The target is a right-handed beta helix region from an unclassified Fibrobacter.

Target sequence: MRSKNYENQIFTEKVEVLEGTSTFENCIFEKGVYIKGDNKRHFLVGGVVRANFLSCIFRSKGDEPCVALWTRAQGEFVGCKMSSDDFVPVRIDTGAHGVFRDCSIDYPAKRCGVAIMVAASGDFGNCRFCRFGEDSAEVEPVYFDAHDKEKTRFENCSFCKK

Starting nanobody, numbered sequentially along the chain: QVKLQESGGGLVQPGESLTLSCAVSVRLSSIYTMGWYRQAPGKQREMVASITRSGSTDYLDSVKGRFTVSRDNTKNTVKLQMNSLKPEDTAIYYCNALLDVRGKTKYYWGQGTQVTVSS

In silico complex, binder last:
Amino acid sequence: MRSKNYENQIFTEKVEVLEGTSTFENCIFEKGVYIKGDNKRHFLVGGVVRANFLSCIFRSKGDEPCVALWTRAQGEFVGCKMSSDDFVPVRIDTGAHGVFRDCSIDYPAKRCGVAIMVAASGDFGNCRFCRFGEDSAEVEPVYFDAHDKEKTRFENCSFCKK
Amino acid sequence: QVKLQESGGGLVQPGESLTLSCAVSVRLSSIYTMGWYRQAPGKQREMVASITRSGSTDYLDSVKGRFTVSRDNTKNTVKLQMNSLKPEDTAIYYCNALLDVRGKTKYYWGQGTQVTVSS
């Protein structure tokens, strides 16, 4: 998928944002959304792949995330609802950064809600993370494999069990 | 006691192919996602390819069409077929796996295997 602004659309196929800045408002995603930077070009002059989501719904099924940010990509999610029935809904990897405001994230009890990998980071404000399903396992809502754990922030977030 | 062991690295010329293998000490059916990452000298480690338990794959765009990740549940391995290799593919390649251990979801890493592409 190319750089564009989208409103009020339902995406039934995998969405890939691979260049430029894209904005999605009031959209529904039924499969994973992937935002990927390009490692073949140095972005010292600011050529960052970015996607912005306002009031979007992510309903991932099976073993796909709702959202994956890769390779220094930047994502912003405002007022979004994310649910995944069998996988980690949010994955941020390889130096990517995600900002989440006023989002709700429902995830299966056997998974974490967010996985942050390899120098990635997140900034979560006013977000609600709810585990669902019948699993007695104690699973941390956020997995960190990144060395810079302090670069990820959670403010006014709640964690619940449905 | 989850252990991952990469193999198949080596020195090749541009345009040649290599197959990397990652042997795991637990059944692949208990692993949700396997990934291949690489780290070139002086650069940050980056994801190259991933494959889920159901066989869904994802790739770094610069390797898409040249690299193929696959699972072999009978041999308990994950493979990365690397075709049309270029000097910029030179790196240490690591596999990892996502699974639950004692109710905690964790990623486990192998030690890495060197791939060098030079004339």

Every structure here is modelled, and every gain, loss or tie is a computed estimate rather than a measurement.

## Variant 1: G103N + Y107L

We begin in the binder's CDR3, where Gly103 grazes the target around Glu138 and Tyr107 lies against the target's Ala115, Met117 and Tyr143. The two replacements together are predicted to be neutral, so we keep the starting design. Asn103 remains peripheral, while Leu107 holds the methionine and tyrosine but no longer reaches the alanine.

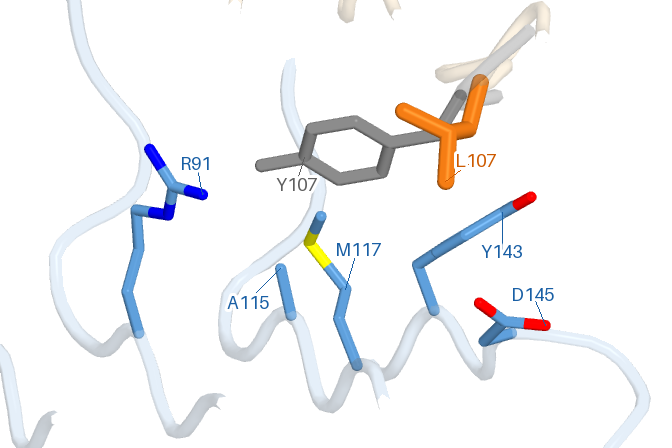
Y107L near the target's Ala115, Met117 and Tyr143, with the old side chain gray, the new one orange and target residues blue. These views use one predicted model apiece and draw its polar contacts as dashes; the discussion ignores those that don't recur across predictions.

## Variant 2: D58M + K104A + T105F

Asp58, in CDR2, forms salt bridges with the target's Lys14 and Lys36 and a hydrogen bond to its Trp70. In CDR3, Lys104 brushes the target's Glu138, and Thr105 hydrogen-bonds to the backbone of its Lys110. This variant comes out behind in the prediction. The model cannot place it reliably, so there are no contacts to explain why.

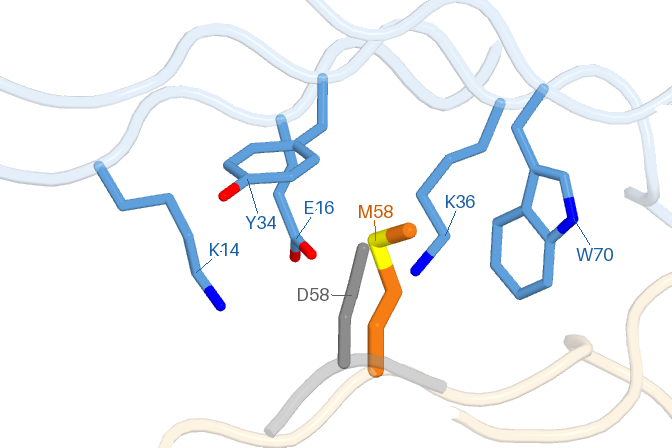
D58M beside the target's Lys14, Tyr34, Lys36 and Trp70.

## Variant 3: T52K + D58R

Now two CDR2 residues become positive: Thr52, which hydrogen-bonds to the target's Asp63, and the salt-bridging Asp58. The pair is predicted to be deleterious, again without a dependable binding arrangement. An arginine facing two target lysines might be repelled, but that is only a chemical guess.

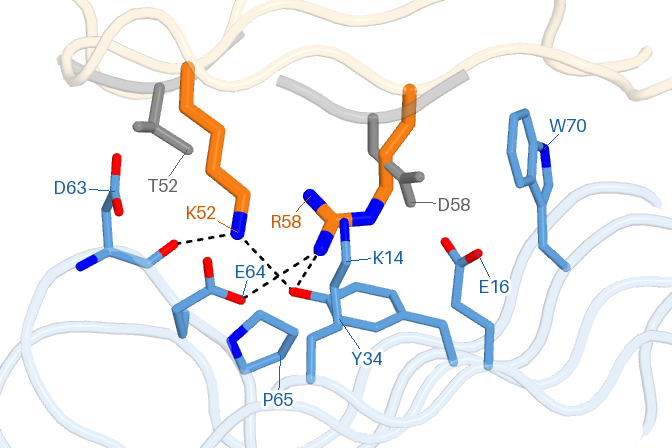
T52K and D58R with the target's Lys14, Glu16, Asp63 and Trp70.

## Variant 4: Y32S + S54R + Y107F

Tyr32, in CDR1, leans on the target's Arg111, Ser54 hydrogen-bonds to its Asp63, and Tyr107 covers the patch around its Met117. By the score, this variant is level with the start, which we retain. Ser32 hydrogen-bonds to that arginine, and Arg54 keeps a backbone bond to the aspartate. Phe107 preserves all the tyrosine's packing, suggesting that the hydroxyl is dispensable.

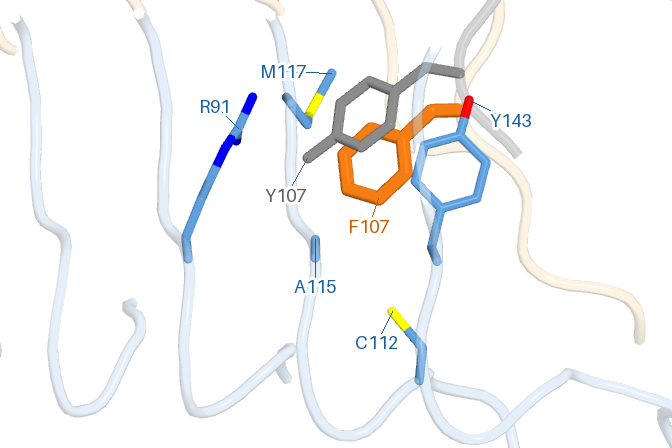
Y107F against the target's Ala115, Met117 and Tyr143.

## Variant 5: D58L + K106R

Asp58 pairs with the target's two lysines but also sits near its like-charged Glu16, while the binder's Lys106 has no lasting partner. The prediction is a tie, and the start stays. Arg106 finds no partner either, but Leu58 settles against the target's Tyr34 and Trp70. Hydrophobic packing may offset the lost salt bridges, as may a new one between the binder's Asp100 and the target's Lys110.

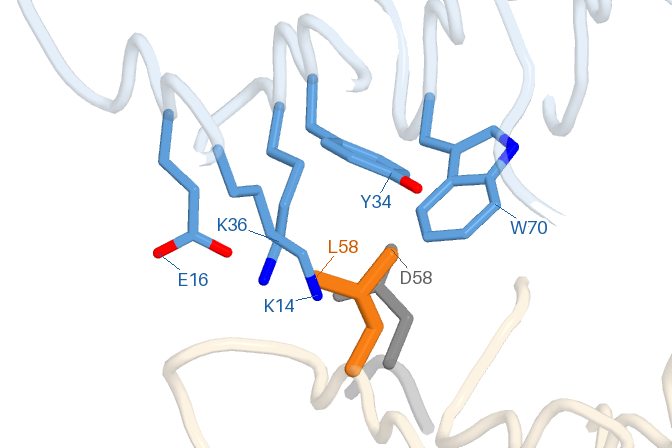
D58L among the target's Lys14, Tyr34, Lys36 and Trp70.

## Variant 6: T33Y + Y107F

Thr33, in CDR1, hardly reaches the target's Phe87 and Arg91, and Tyr107 still rests on the patch around the target's Met117. This pair is superior by the score and becomes the best design so far.

Tyr33 lies against both residues the threonine only skimmed, and Phe107 adds contact with the same arginine, although the binder's Tyr37 loses its hydrogen bond there. Aromatic rings offer broad surfaces to phenylalanine and to arginine's flat guanidinium group. Since Y107F also appears in a neutral variant, Tyr33 is the likelier contributor, but it is never tested alone.

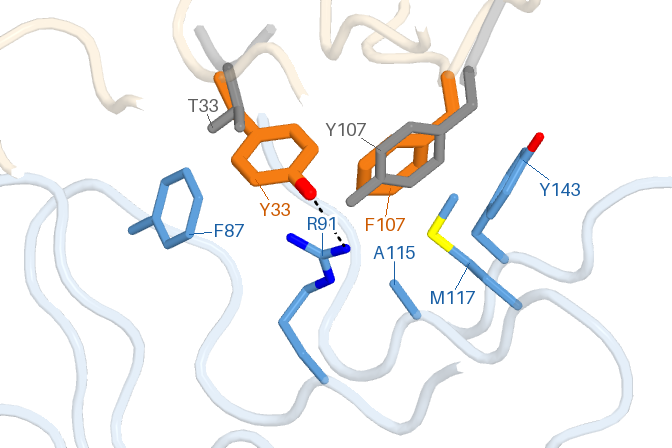
T33Y and Y107F around the target's Phe87, Arg91, Met117 and Tyr143.

## Variant 7: T52G + S54K

Both Thr52 and Ser54 in CDR2 hydrogen-bond to the target's Asp63. Replacing them is predicted to be beneficial, and we carry both changes forward.

Gly52 makes almost no contact, and Lys54 lies along the target's Gly62 and Asp63, keeping its backbone bond without forming a salt bridge. The neighbours gain: the binder's Gly55 and Ser56 now bond to the aspartate through their backbones, and Ser56 through its hydroxyl too. Removing the threonine's bulk plausibly lets the loop wrap around the carboxylate.

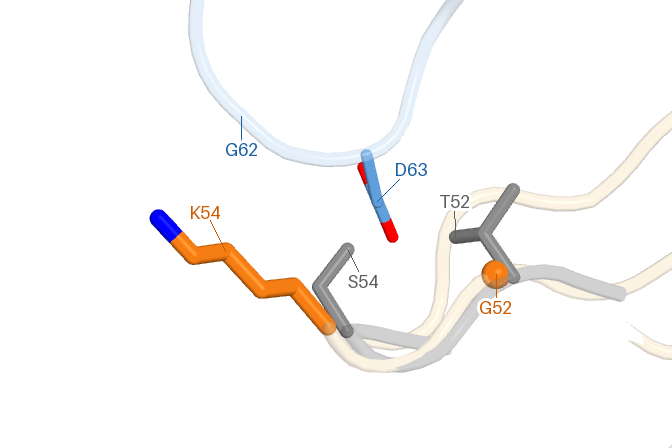
T52G and S54K next to the target's Gly62 and Asp63.

## Variant 8: Y32K + S56N

Tyr32 rests on the target's Arg111, and Ser56 bonds to its Asp63 through both backbone and side chain. The variant comes out far behind the best design so far in the prediction. Lys32 gains a salt bridge to the target's Asp86 but brings positive charge near the arginine. Asn56 loses steady contact, and the binder's Gly55 also releases the aspartate. Repulsion and a loosened loop could both contribute.

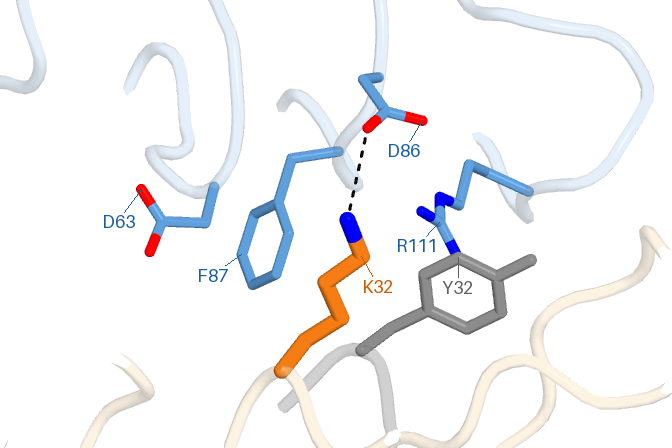
Y32K near the target's Asp86, Phe87 and Arg111.

## Variant 9: G52T + T105L

Gly52 sits at the edge of the target's Asp63, while Thr105 touches its Arg111 and bonds to its Lys110 backbone. These replacements are expected to hurt badly. Leu105 keeps the arginine contact but cannot make the hydrogen bond. Thr52 regains its own bond to the aspartate, yet the binder's Gly55 and Ser56 lose theirs, which fits the idea that the loop needs room at position 52.

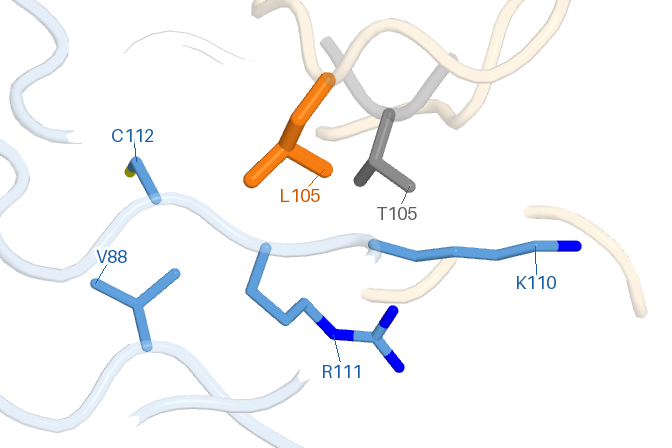
T105L beside the target's Val88, Lys110, Arg111 and Cys112.

## Variant 10: T57Q + L98A + T105F

Thr57, in CDR2, makes a backbone bond to the target's Lys14. In CDR3, Leu98 touches the target's Phe87, and Thr105 meets its Lys110 and Arg111. This trio is far superior by the score and becomes the best design so far.

Gln57 and Ala98 keep their predecessors' contacts. Phe105 spreads across the target's Phe87, Val88, Lys110, Arg111 and Cys112, apparently filling a site too large for threonine. The smaller Ala98 may make room for the ring. Credit belongs to the combination, especially as T105F also appears in the unfavourable variant 2.

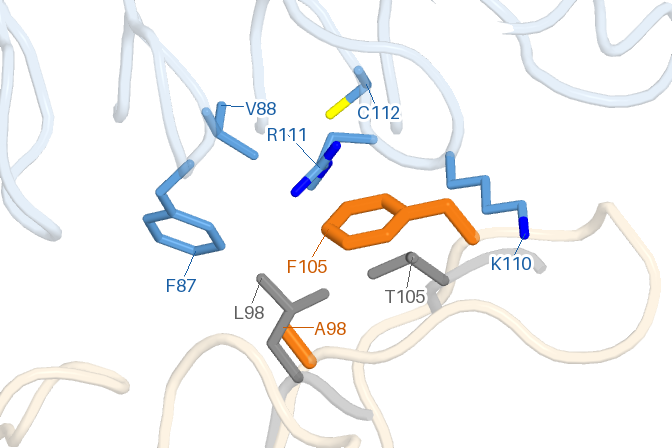
L98A and T105F with the target's Phe87, Val88, Lys110, Arg111 and Cys112.

## Variant 11: G55N + S56N

Gly55 and Ser56 both hydrogen-bond to the target's Asp63, and the serine also touches its Glu64. Two asparagines here are predicted to be strongly deleterious. Asn55 has no stable contact, and Asn56 only grazes the aspartate. Asparagine can donate hydrogen bonds, but this turn probably needs small residues to aim its backbone at the carboxylate.

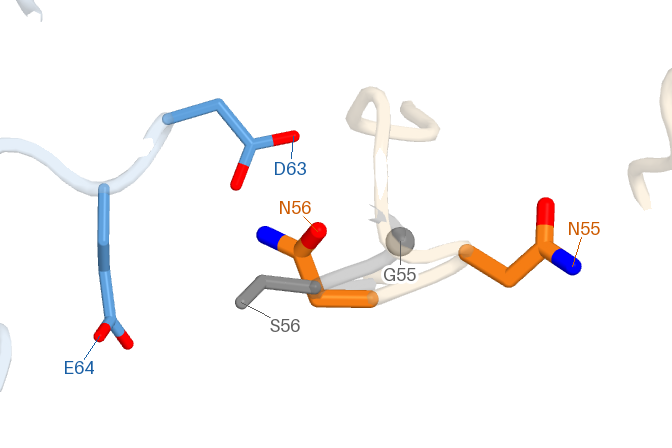
G55N and S56N near the target's Asp63 and Glu64.

## Variant 12: D58N + Y59N + N96Y

Asp58 bridges the target's Lys14 and Lys36, Tyr59 makes a backbone bond to the latter, and Asn96, in CDR3, skims the target's Met117. The variant is far inferior by the score.

Asn58 trades salt bridges for hydrogen bonds to the target's Lys14 and Tyr34. Asn59 keeps the backbone bond, and Tyr96 finds little to touch. The binder's Tyr32 and Ala98 both leave the target's Phe87. Lost charge may matter, but the tie with Leu58 warns against blaming it alone.

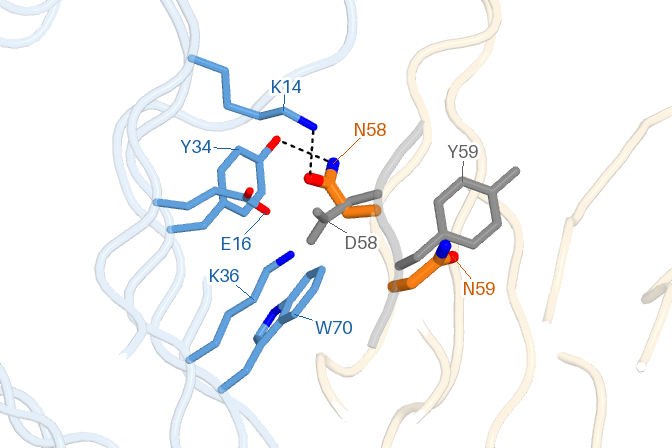
D58N and Y59N by the target's Lys14, Tyr34, Lys36 and Trp70.

## Variant 13: Y32V + K54D

Tyr32 now contacts the target's Phe87 and Arg111, and Lys54 lies along its Asp63. The prediction puts this variant well behind. Val32 retains both partners, but Asp54 sets one negative charge beside another. The binder's Gly55 and Ser56 lose their bonds to the target aspartate, even as its Arg53 gains a salt bridge there. Repulsion probably rearranges the loop.

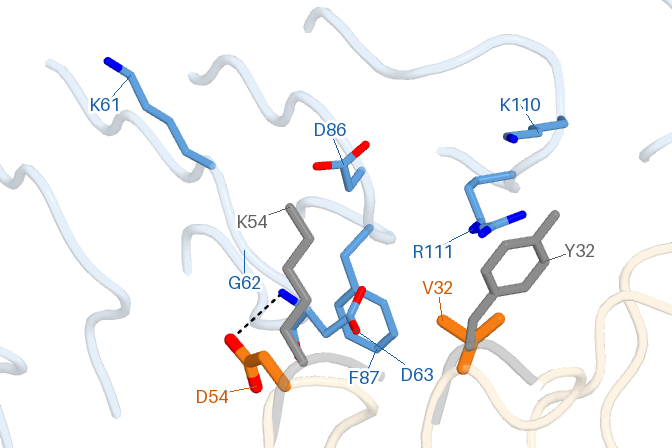
Y32V and K54D with the target's Asp63, Asp86, Phe87 and Arg111.

## Variant 14: G52T + D58M

Gly52 has only fleeting contact with the target's Asp63, while Asp58 pairs with its Lys14 and Lys36. Together these replacements are expected to hurt considerably. Met58 rests on the target's Tyr34 and Trp70, much as leucine does in the neutral variant 5. Thr52 is again accompanied by loss of the aspartate's bonds to the binder's Gly55 and Ser56, making it the stronger suspect.

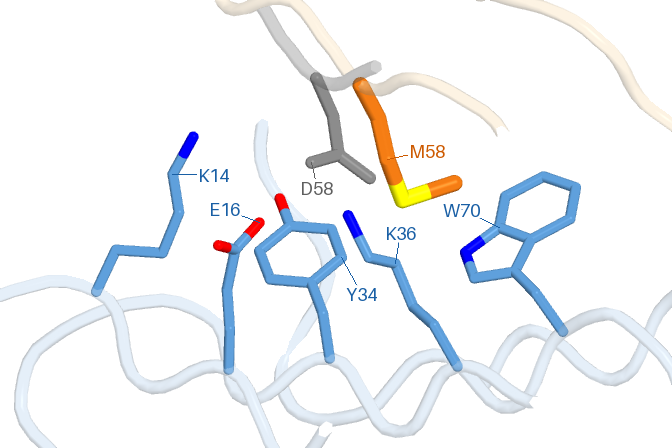
D58M among the target's Lys14, Tyr34, Lys36 and Trp70.

## Variant 15: R53Y + N96H

Arg53, in CDR2, makes a backbone bond to the target's Asp63 and a salt bridge to its Asp86, though it sits near its Arg111. Asn96 lightly touches the target's Met117. This pair is predicted to be highly deleterious.

Tyr53 keeps the backbone bond but offers the target's Asp86 only a hydrogen bond. His96 gains packing on the methionine, while the binder's Ala98, Asp100 and Lys106 lose contacts. Weaker charge pairing or a displaced CDR3 could be responsible.

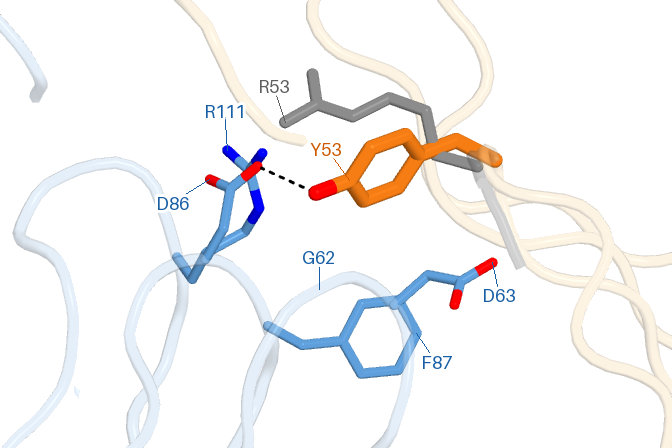
R53Y between the target's Asp63, Asp86, Phe87 and Arg111.

## Variant 16: R53L + K104H + F107M

Arg53 pairs with the target's Asp86, and Lys104 brushes its Glu138. Phe107 spans the target's Phe87, Arg91, Ala115, Met117 and Tyr143. The variant is inferior by the score.

His104 stays peripheral. Leu53 gives up the salt bridge, though the binder's Lys54 takes it over, perhaps softening the loss. Met107 keeps only the target's Met117 and Tyr143, suggesting that a flexible chain covers this patch less fully than a ring.

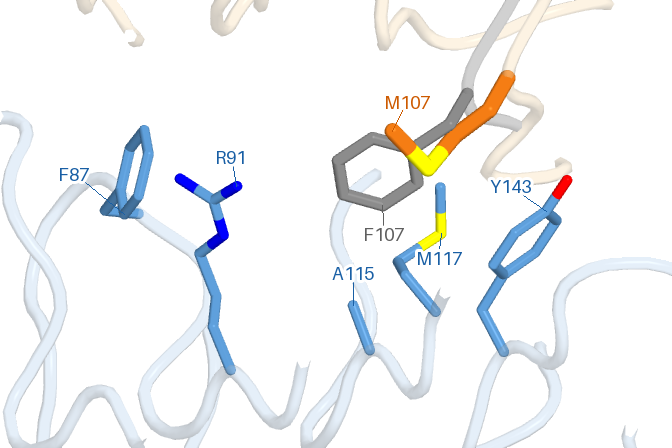
F107M near the target's Phe87, Arg91, Ala115, Met117 and Tyr143.

## Variant 17: R53P + Q57L + Y59M

In CDR2, Arg53 engages the target's Asp63 and Asp86, while Gln57 and Tyr59 make backbone bonds to its Lys14 and Lys36, respectively. The variant falls far behind in the prediction.

Leu57 and Met59 preserve their backbone bonds. Pro53 touches the target's Asp63 and Phe87 but has neither a charge nor a backbone amide hydrogen, so both of the arginine's polar links disappear. The binder's Ser56 also loses its side-chain bond to the aspartate. The proline is the likeliest cause.

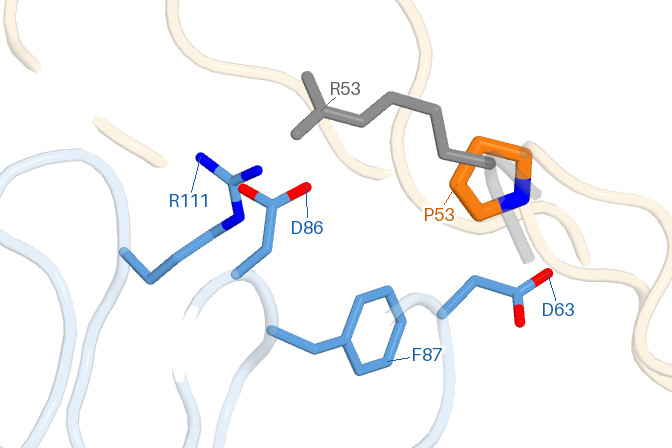
R53P with the target's Asp63, Asp86, Phe87 and Arg111.

## What this target wants

The best design overall is variant 10, predicted to be far superior to the start and modelled with a confident interface. It carries T33Y + T52G + S54K + T57Q + L98A + T105F + Y107F.

Final sequence: QVKLQESGGGLVQPGESLTLSCAVSVRLSSIYYMGWYRQAPGKQREMVASIGRKGSQDYLDSVKGRFTVSRDNTKNTVKLQMNSLKPEDTAIYYCNAALDVRGKFKFYWGQGTQVTVSS

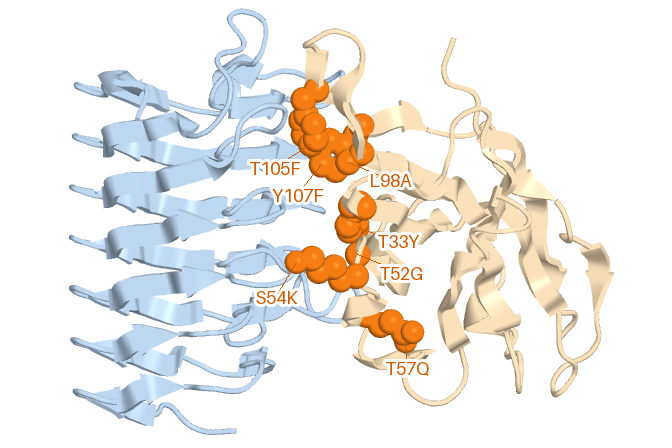
The final complex, with the target pale blue, the binder pale orange and the side chains that differ from the start as orange spheres.

The predictions favor aromatic side chains at binder positions 33, 105 and 107, all converging on the target's Phe87 and extending toward its Arg91, Arg111 and Met117, with a small residue at binder position 98.

They also favor a CDR2 that wraps the target's Asp63 in backbone hydrogen bonds from positions 53 to 56. That arrangement goes with glycine at 52 and 55, serine at 56 and lysine at 54, with Arg53 reaching the target's Asp86. The binder's Asp58 complements the target's Lys14 and Lys36, although leucine appears tolerable in the starting background. The framework's Tyr37, Arg45, Glu46, Met47, Lys64 and Trp109 also make contacts, but are untested.

Since every variant combines replacements, the warnings are inferences. The predictions argue against threonine at binder position 52, removing the arginine at 53, negative charge at 54, asparagine at 55 and 56, and possibly positive charge at 32 or 58. Above all, they favor keeping the loop's hold on the target's Asp63 intact, because every variant that loosens it comes out far behind.